# Nanobody replacements at the interface with ribosomal protein uL23

Target, large ribosomal subunit protein uL23 from Bacilli (possibly a single domain): MDARDIILRPVITEQTMGDLDDKRYTFEVDVRATKPQIKRAVEEIFDVQVEKINTANVRGKLKRQGRFVGYTKKSKKAIVKLSAASKDIQLFNEN

Starting nanobody: QVQLQESGGGLVQPGGSLRLSCAASGTTSGLFNMGWYRQAPGKERELVASIIGASYIEYAESVEGRFTISRDNVKNTLYLQMNSLKPEDTAMYYCRDRYSDSWGQGTQVTVSS

A model of the two together, with the target as the first chain:
Amino acid sequence: MDARDIILRPVITEQTMGDLDDKRYTFEVDVRATKPQIKRAVEEIFDVQVEKINTANVRGKLKRQGRFVGYTKKSKKAIVKLSAASKDIQLFNEN
Amino acid sequence: QVQLQESGGGLVQPGGSLRLSCAASGTTSGLFNMGWYRQAPGKERELVASIIGASYIEYAESVEGRFTISRDNVKNTLYLQMNSLKPEDTAMYYCRDRYSDSWGQGTQVTVSS
């Protein structure tokens, strides 16, 4: 699986912003990606050292659109802990 | 739903330059993981340039040093600056948002003397 197809976007909330101080980054990732694949992709793309990865599958939400009822698309989140020696991940450009 | 609209293609002579734009609308990931692709007649669609986050940028070997990918998060727009264009750069160019797996309709670039 191509590393560029694994890391889809950062997950940014009040909670995950607090986690940045502890070198933890939460990403939405391809649902098929394994922890070793995510680790390799993060290290390759961001040029960092990953200490630990936790993943969580996020089930789809039940939705109604008129008479139709269905679940939204599943997603997978990865919580990436960087080693203390690693540089930080820059998620977006700073001016 | 993300919608992507490419523009800036056209006819240009070899050695010329073009700047492609990809305007994004709808729910976006802040253009976090984006790419430019191209498809020439009779060929498979190929990756031209990738941008992920603040600093990951990668180019196909055939365009490295000539093309520059960039992003403006204020305008919600992805760009491809194409310099020193060659006939082999002739293709339909597409932008892609890898988070939503969305594609634009494409913009044609034709390089001929």
């Amino acid at each position: 699986m191509d590393a560029r197809d694994i890391i889809l976007r950062p997950v940014i909330t009040e909670q995950t912003m607090g986690d940045l101080d502890d070198k933890r980054y939460t990403f939405e990732v391809d649902v098929r990606a394994t922890k070793p694949q995510i680790k390799r992709a993060v290290e390759e793309i961001f040029d960092v050292q990953v200490e630990k990865i936790n993943t969580a599958n996020v089930r789809g939400k039940l939705k109604r659109q008129g008479r139709f009822v269905g679940y939204t698309k599943k997603s997978k989140k990865a919580i990436v802990k960087l080693s203390a020696a690693s540089k930080d991940i820059q998620l977006f450009n700073e001016n | 739903q993300v919608q992507l609209q490419e523009s800036g293609g056209g006819l240009v002579q070899p050695g010329g330059s073009l700047r492609l734009s990809c305007a994004a609308s709808g729910t976006t990931s802040g253009l976090f993981n984006m790419g430019w692709y191209r498809q020439a007649p009779g060929k498979e669609r190929e990756l031209v340039a990738s941008i992920i986050g603040a600093s990951y940028i990668e180019y196909a070997e055939s365009v490295e040093g000539r093309f520059t990918i960039s992003r403006d998060n204020v305008k919600n727009t992805l760009y491809l600056q194409m310099n020193s264009l060659k006939p082999e750069d002739t293709a339909m160019y597409y932008c892609r948002d890898r988070y939503s797996d969305s594609w634009g309709q494409g913009t044609q670039v034709t390089v001929s003397s």

The site combined a hydrophobic surface (target L8, P10, I45, F46, L91 and F92) with charged residues, including target R4, D5, R9 and E28. The starting nanobody, the first baseline, met it with all three binding loops, CDR1 to CDR3. Numbering is sequential along each chain and follows no antibody scheme. All structures and outcomes were computed, and none was measured.

## S to L at position 29, Y to S at position 56

The mutant ranked worse than the baseline. In CDR1, L29 touched target I12 instead of R9. In CDR2, S56 hydrogen-bonded to the target I45 backbone but lacked the tyrosine's contact with R4. Binder R96 also lost its salt bridge to target D5.

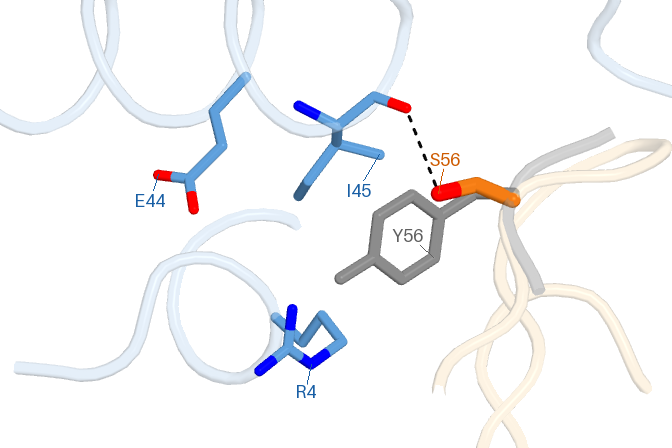
Y to S at position 56 beside target R4, E44 and I45, with the old side chain gray, the new one orange and the target blue. Each close-up shows one of several predicted models, with close polar atoms joined by dashes; the description keeps to bonds found in a majority of the models.

## G to W at position 30, G to W at position 53

Predicted binding was far weaker, with no reliable placement of the nanobody. Binder G30 had grazed target F92, and G53 had grazed Q90 and L91. Tryptophan may have crowded the interface or strained loops that needed glycine's flexibility.

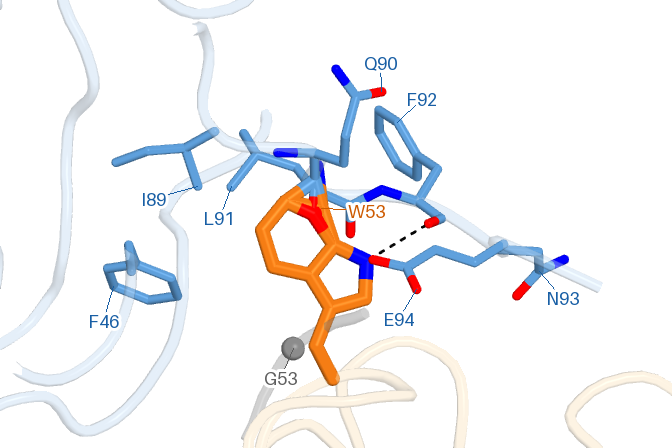
G to W at position 53 with target F46 and I89 through E94.

## E to R at position 58, Y to W at position 99

These replacements were predicted to strengthen binding, and the mutant became the baseline. In CDR3, W99 kept the tyrosine's packing against target L8 and R9 and hydrogen-bonded to E28 instead of R9. The larger ring may have covered this strand better.

In CDR2, R58 gave up the salt bridge to target R4 and hardly reached it. Binder Y56 gained packing and a hydrogen bond with target E44, while R96 lost its bridge to D5. Neither replacement was tested alone.

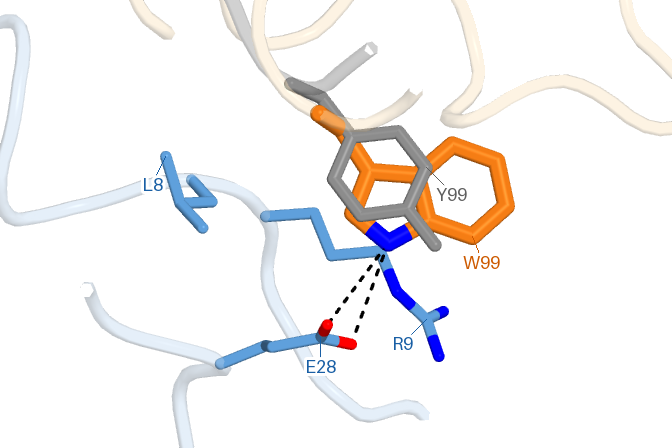
Y to W at position 99 with target L8, R9 and E28.

## A to V at position 54, Y to Q at position 56

This CDR2 pair ranked much worse and left the binding mode uncertain. Binder A54 had sat against target Q90 and F92, with a backbone hydrogen bond to L91 that branched valine may have disturbed. Glutamine removed the ring lying against target R4, E44 and I45.

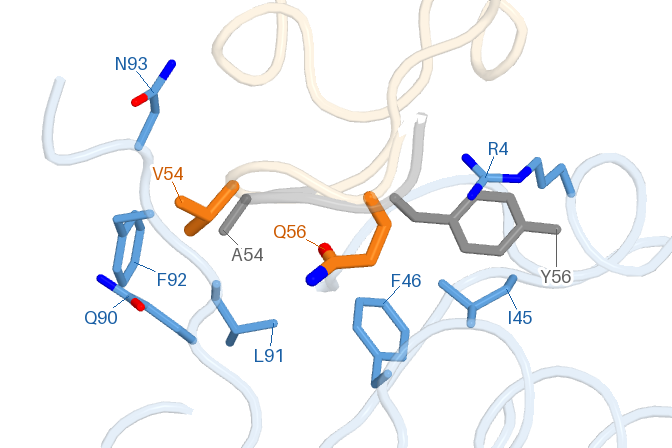
A to V at position 54 and Y to Q at position 56 with target R4, I45, F46 and Q90 through N93.

## R to Y at position 98, W to Y at position 99

The CDR3 replacements were predicted to weaken binding. Binder Y98 rested on target R4 and D5 but could not retain the salt bridge to D5. Y99 hydrogen-bonded to target R9 instead of E28 and lost L8, while binder Y56 moved from target R4 and E44 toward F46 and Q90.

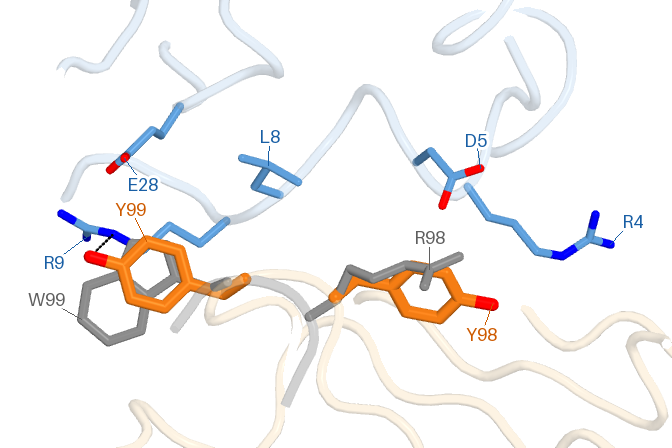
R to Y at position 98 and W to Y at position 99 with target R4, D5, L8, R9 and E28.

## R to E at position 98, W to F at position 99

A large loss of binding was predicted, and no dependable complex emerged. Glutamate put a negative charge where binder R98 had paired with target D5, probably turning attraction into repulsion. Phenylalanine had no donor for the hydrogen bond to target E28.

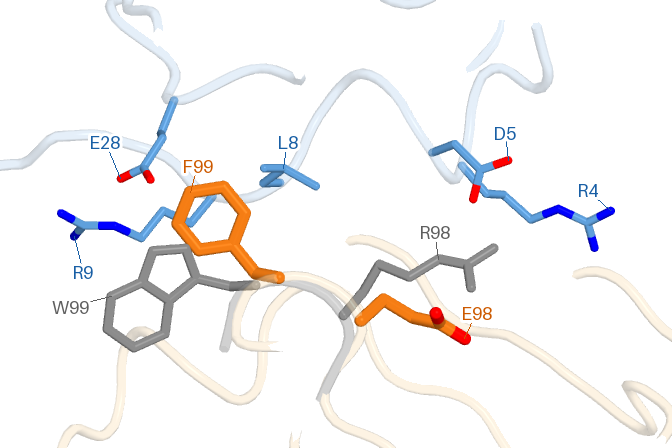
R to E at position 98 and W to F at position 99, laid onto the baseline pose, with target R4, D5, L8, R9 and E28.

## Y to L at position 56, W to Y at position 99

The mutant ranked far below the baseline and could not be placed with confidence. Binder Y99 had been compatible with a defined complex earlier, so L56 was the likelier cause. Leucine offered neither a flat ring for target R4 and I45 nor a hydroxyl for E44.

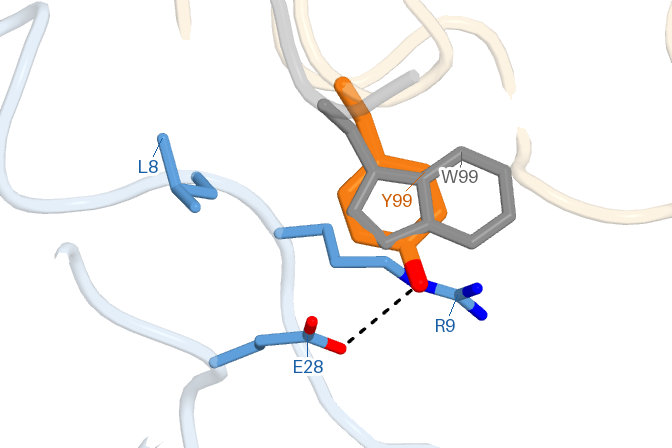
W to Y at position 99 with target L8, R9 and E28.

## F to D at position 32, W to Q at position 99

This combination was predicted to be severely damaging, leaving no credible pose. In CDR1, F32 had nestled among target L8, R9, P10, F46, L91 and F92, a largely nonpolar pocket where burying aspartate should be costly. Glutamine removed the other ring covering target L8 and R9.

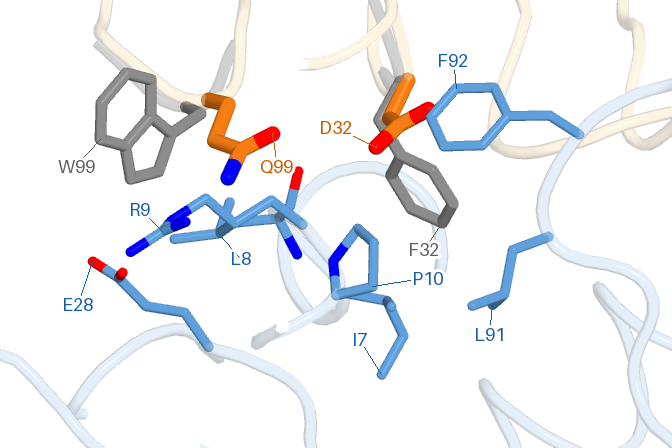
F to D at position 32 and W to Q at position 99, laid onto the baseline pose, with target I7 through P10, E28, L91 and F92.

## F to L at position 32, Y to K at position 56

Predicted binding was much weaker, and the nanobody's position was unresolved. Binder L32 remained hydrophobic but may have underfilled the pocket. K56 replaced a packing ring with a positive charge near target R4.

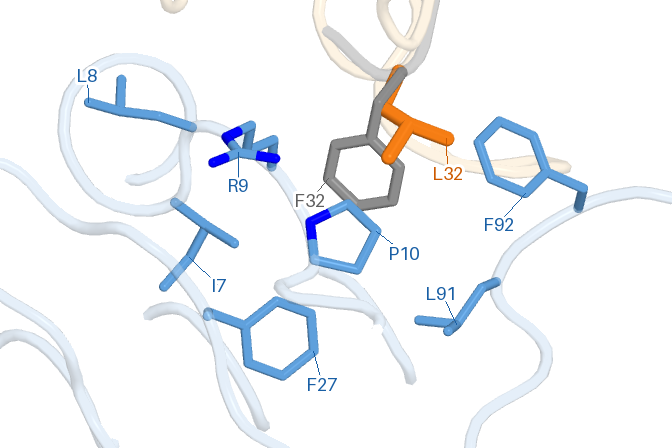
F to L at position 32, laid onto the baseline pose, with target I7 through P10, F27, L91 and F92.

## F to L at position 32, R to Y at position 98

The mutant ranked far worse and adopted a different pose. Binder L32 touched only the target's L91 to N93 loop, while Y98 left target D5 for R9 and P10. Y98 had not caused such a move earlier, suggesting that the ring at position 32 helped fix the orientation.

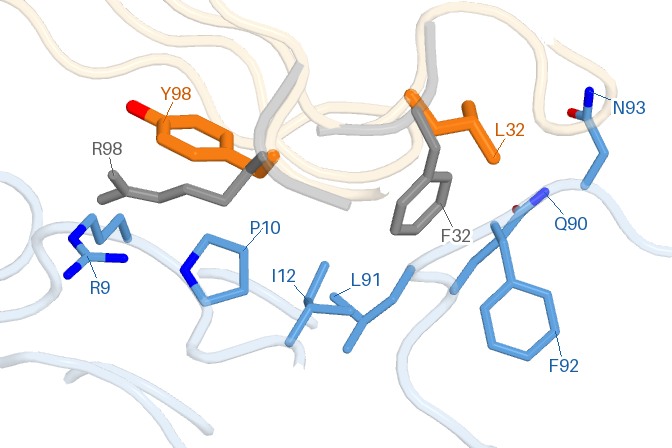
F to L at position 32 and R to Y at position 98, with the old binder laid onto the new pose, beside target R9, P10, I12 and Q90 through N93.

## G to T at position 53, Y to N at position 56

These CDR2 replacements were predicted to weaken binding greatly, and no trustworthy arrangement was found. Threonine added a branched side chain where binder G53 had skimmed target L91. Asparagine was probably too short to reproduce the tyrosine's contacts with target R4, E44 and I45.

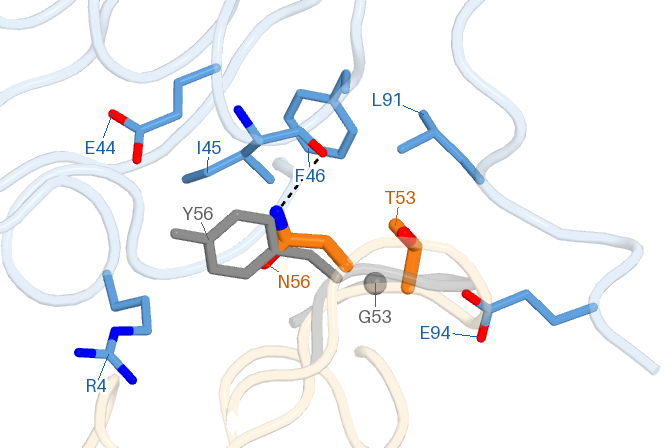
G to T at position 53 and Y to N at position 56 with target R4, E44, I45, F46, L91 and E94.

## F to M at position 32, R to V at position 58

The ranking was much worse, with no well-defined complex. Binder R58 had made little contact, which pointed toward position 32. Flexible methionine may have been a poor substitute for a rigid ring between target P10 and F92.

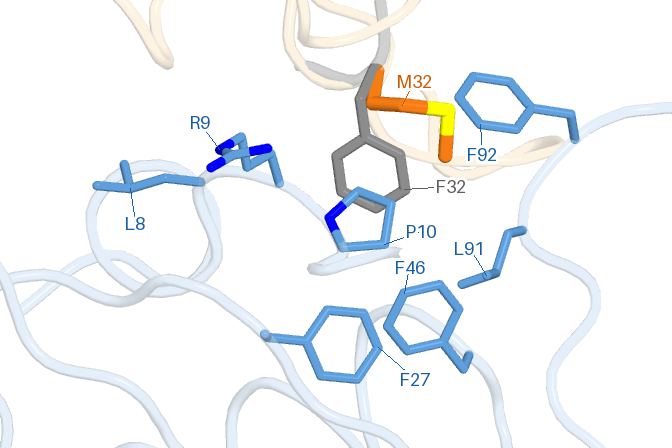
F to M at position 32, laid onto the baseline pose, with target L8, R9, P10, F27, F46, L91 and F92.

## S to W at position 29, F to E at position 32

Together, these CDR1 replacements were predicted to be highly damaging, and the pose became unreliable. Tryptophan added bulk where binder S29 had touched target R9. Glutamate, like aspartate, brought charge to the hydrophobic pocket.

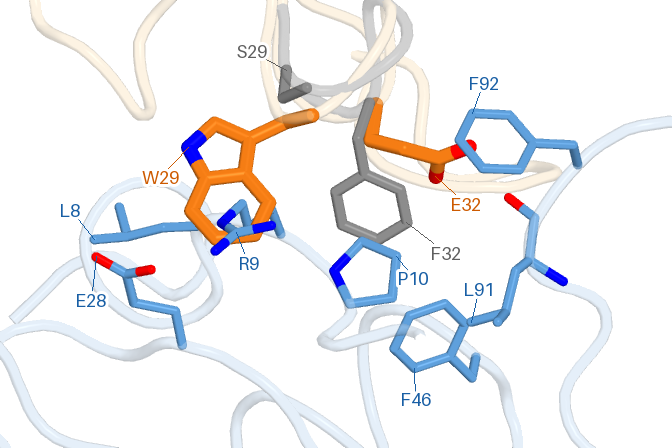
S to W at position 29 and F to E at position 32, laid onto the baseline pose, with target L8, R9, P10, E28, F46, L91 and F92.

## Y to K at position 56, W to Y at position 99

Predicted binding was far weaker. Binder K56 left target E44, lay against I45 and F46, and formed a salt bridge with D47, but approached the like-charged K87. Y99 hydrogen-bonded to target R9 and E28, and R58 paired with target D2. Binder F32 lost target F46. With so many gains, the contacts did not readily explain the size of the drop.

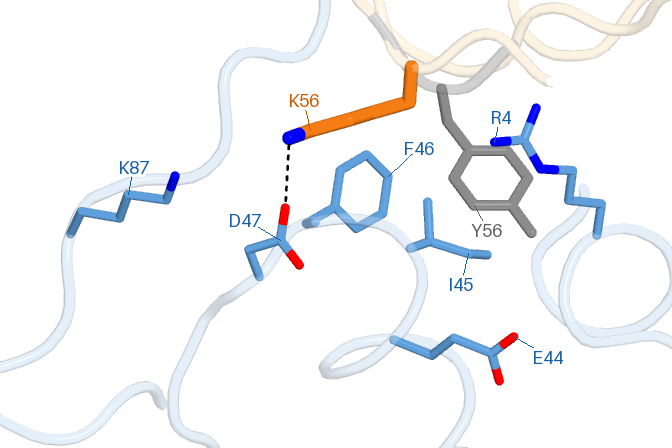
Y to K at position 56 with target R4, E44, I45, F46, D47 and K87.

## F to W at position 32, S to R at position 50

This mutant ranked better and became the baseline. Binder W32 extended the pocket contacts to target I7 and F27 and hydrogen-bonded to the L91 backbone, which phenylalanine's ring could not do. In CDR2, S50 had hydrogen-bonded to target R4; R50 lay along that residue, bonded to its backbone and formed a salt bridge with D5.

Binder R96 regained its bridge to target D5, R98 shifted to the D5 backbone and D30, and Y56 lost target E44. Fuller packing and added charge pairing were both plausible contributors.

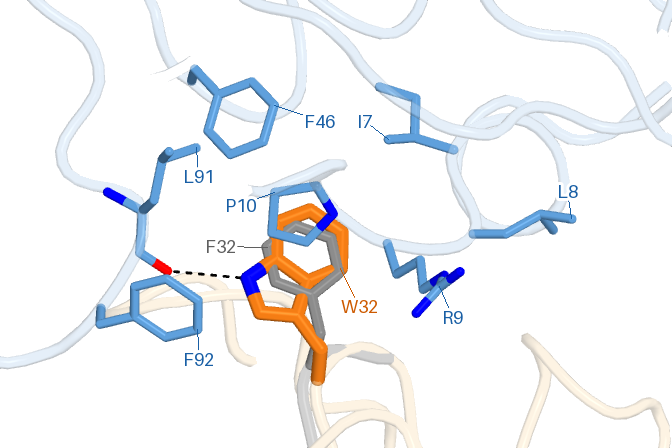
F to W at position 32 with target I7 through P10, F46, L91 and F92.

## N to D at position 33, R to Y at position 50

A much weaker interaction was predicted, in a shifted pose. In CDR1, N33 had hydrogen-bonded to the backbone of target R4 and I7; D33, lacking a side-chain donor, paired with R4's charge instead. Y50 still touched target R4 but lost the backbone bond and the D5 bridge. Binder W32 lost target I7 and its bond to L91, and new contacts with target E44 evidently did not compensate.

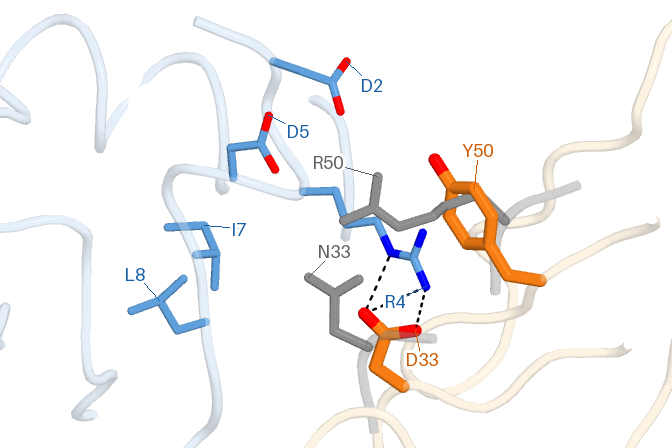
N to D at position 33 and R to Y at position 50 with target D2, R4, D5, I7 and L8.

## N to E at position 33, R to Y at position 98

The pair ranked far worse and yielded no convincing pose. Binder E33 likewise could not donate side-chain hydrogen bonds to the target backbone. Y98 removed the arginine that had bonded to the target D5 backbone and paired with D30, although it also removed a like charge near target R32.

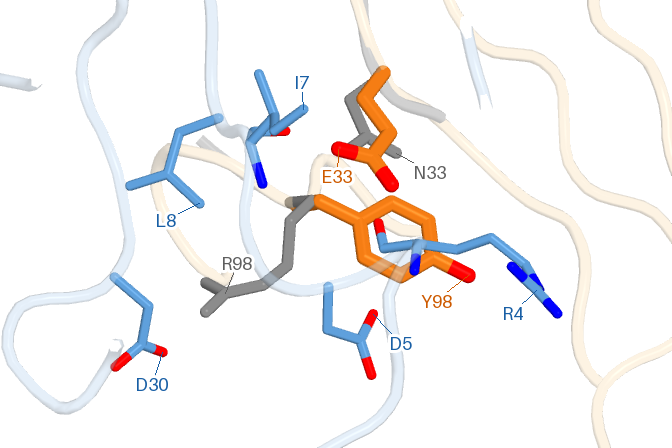
N to E at position 33 and R to Y at position 98, laid onto the baseline pose, with target R4, D5, I7, L8 and D30.

## The final design

Best design overall: QVQLQESGGGLVQPGGSLRLSCAASGTTSGLWNMGWYRQAPGKERELVARIIGASYIRYAESVEGRFTISRDNVKNTLYLQMNSLKPEDTAMYYCRDRWSDSWGQGTQVTVSS

It carried F to W at position 32, S to R at position 50, E to R at position 58 and Y to W at position 99. It ranked better than the starting nanobody, and its interface was predicted with confidence.

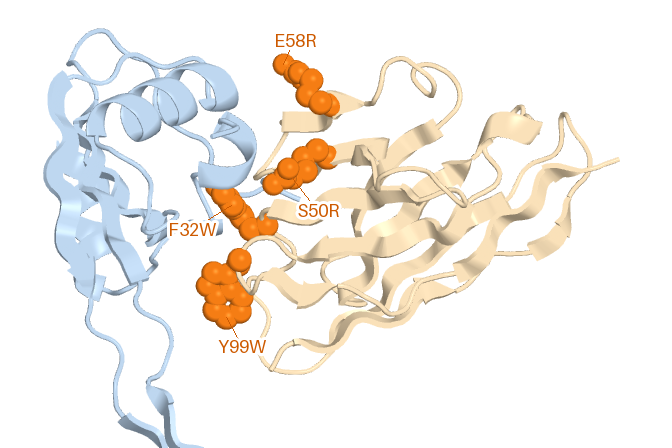
The final complex, with the target pale blue, the binder pale orange and side chains differing from the start as orange spheres.

## What the predictions favored

Because replacements came in pairs, preferences at individual positions remain inferences. The predictions favored a large aromatic at binder position 32, filling the pocket around target L8, P10, F46 and F92, with tryptophan also bonding to the L91 backbone. They favored tryptophan at 99, against target L8, R9 and E28, and tyrosine at 56, against target R4 and I45. Polar contacts were best served by asparagine at 33, for the backbone of target R4 and I7, and arginines at 50, 96 and 98, for target D5 and D30.

The predictions argued against acidic or aliphatic side chains at binder position 32, acidic ones at 33 and 98, removal of the ring at 56, and added bulk at 29, 30, 53 and 54.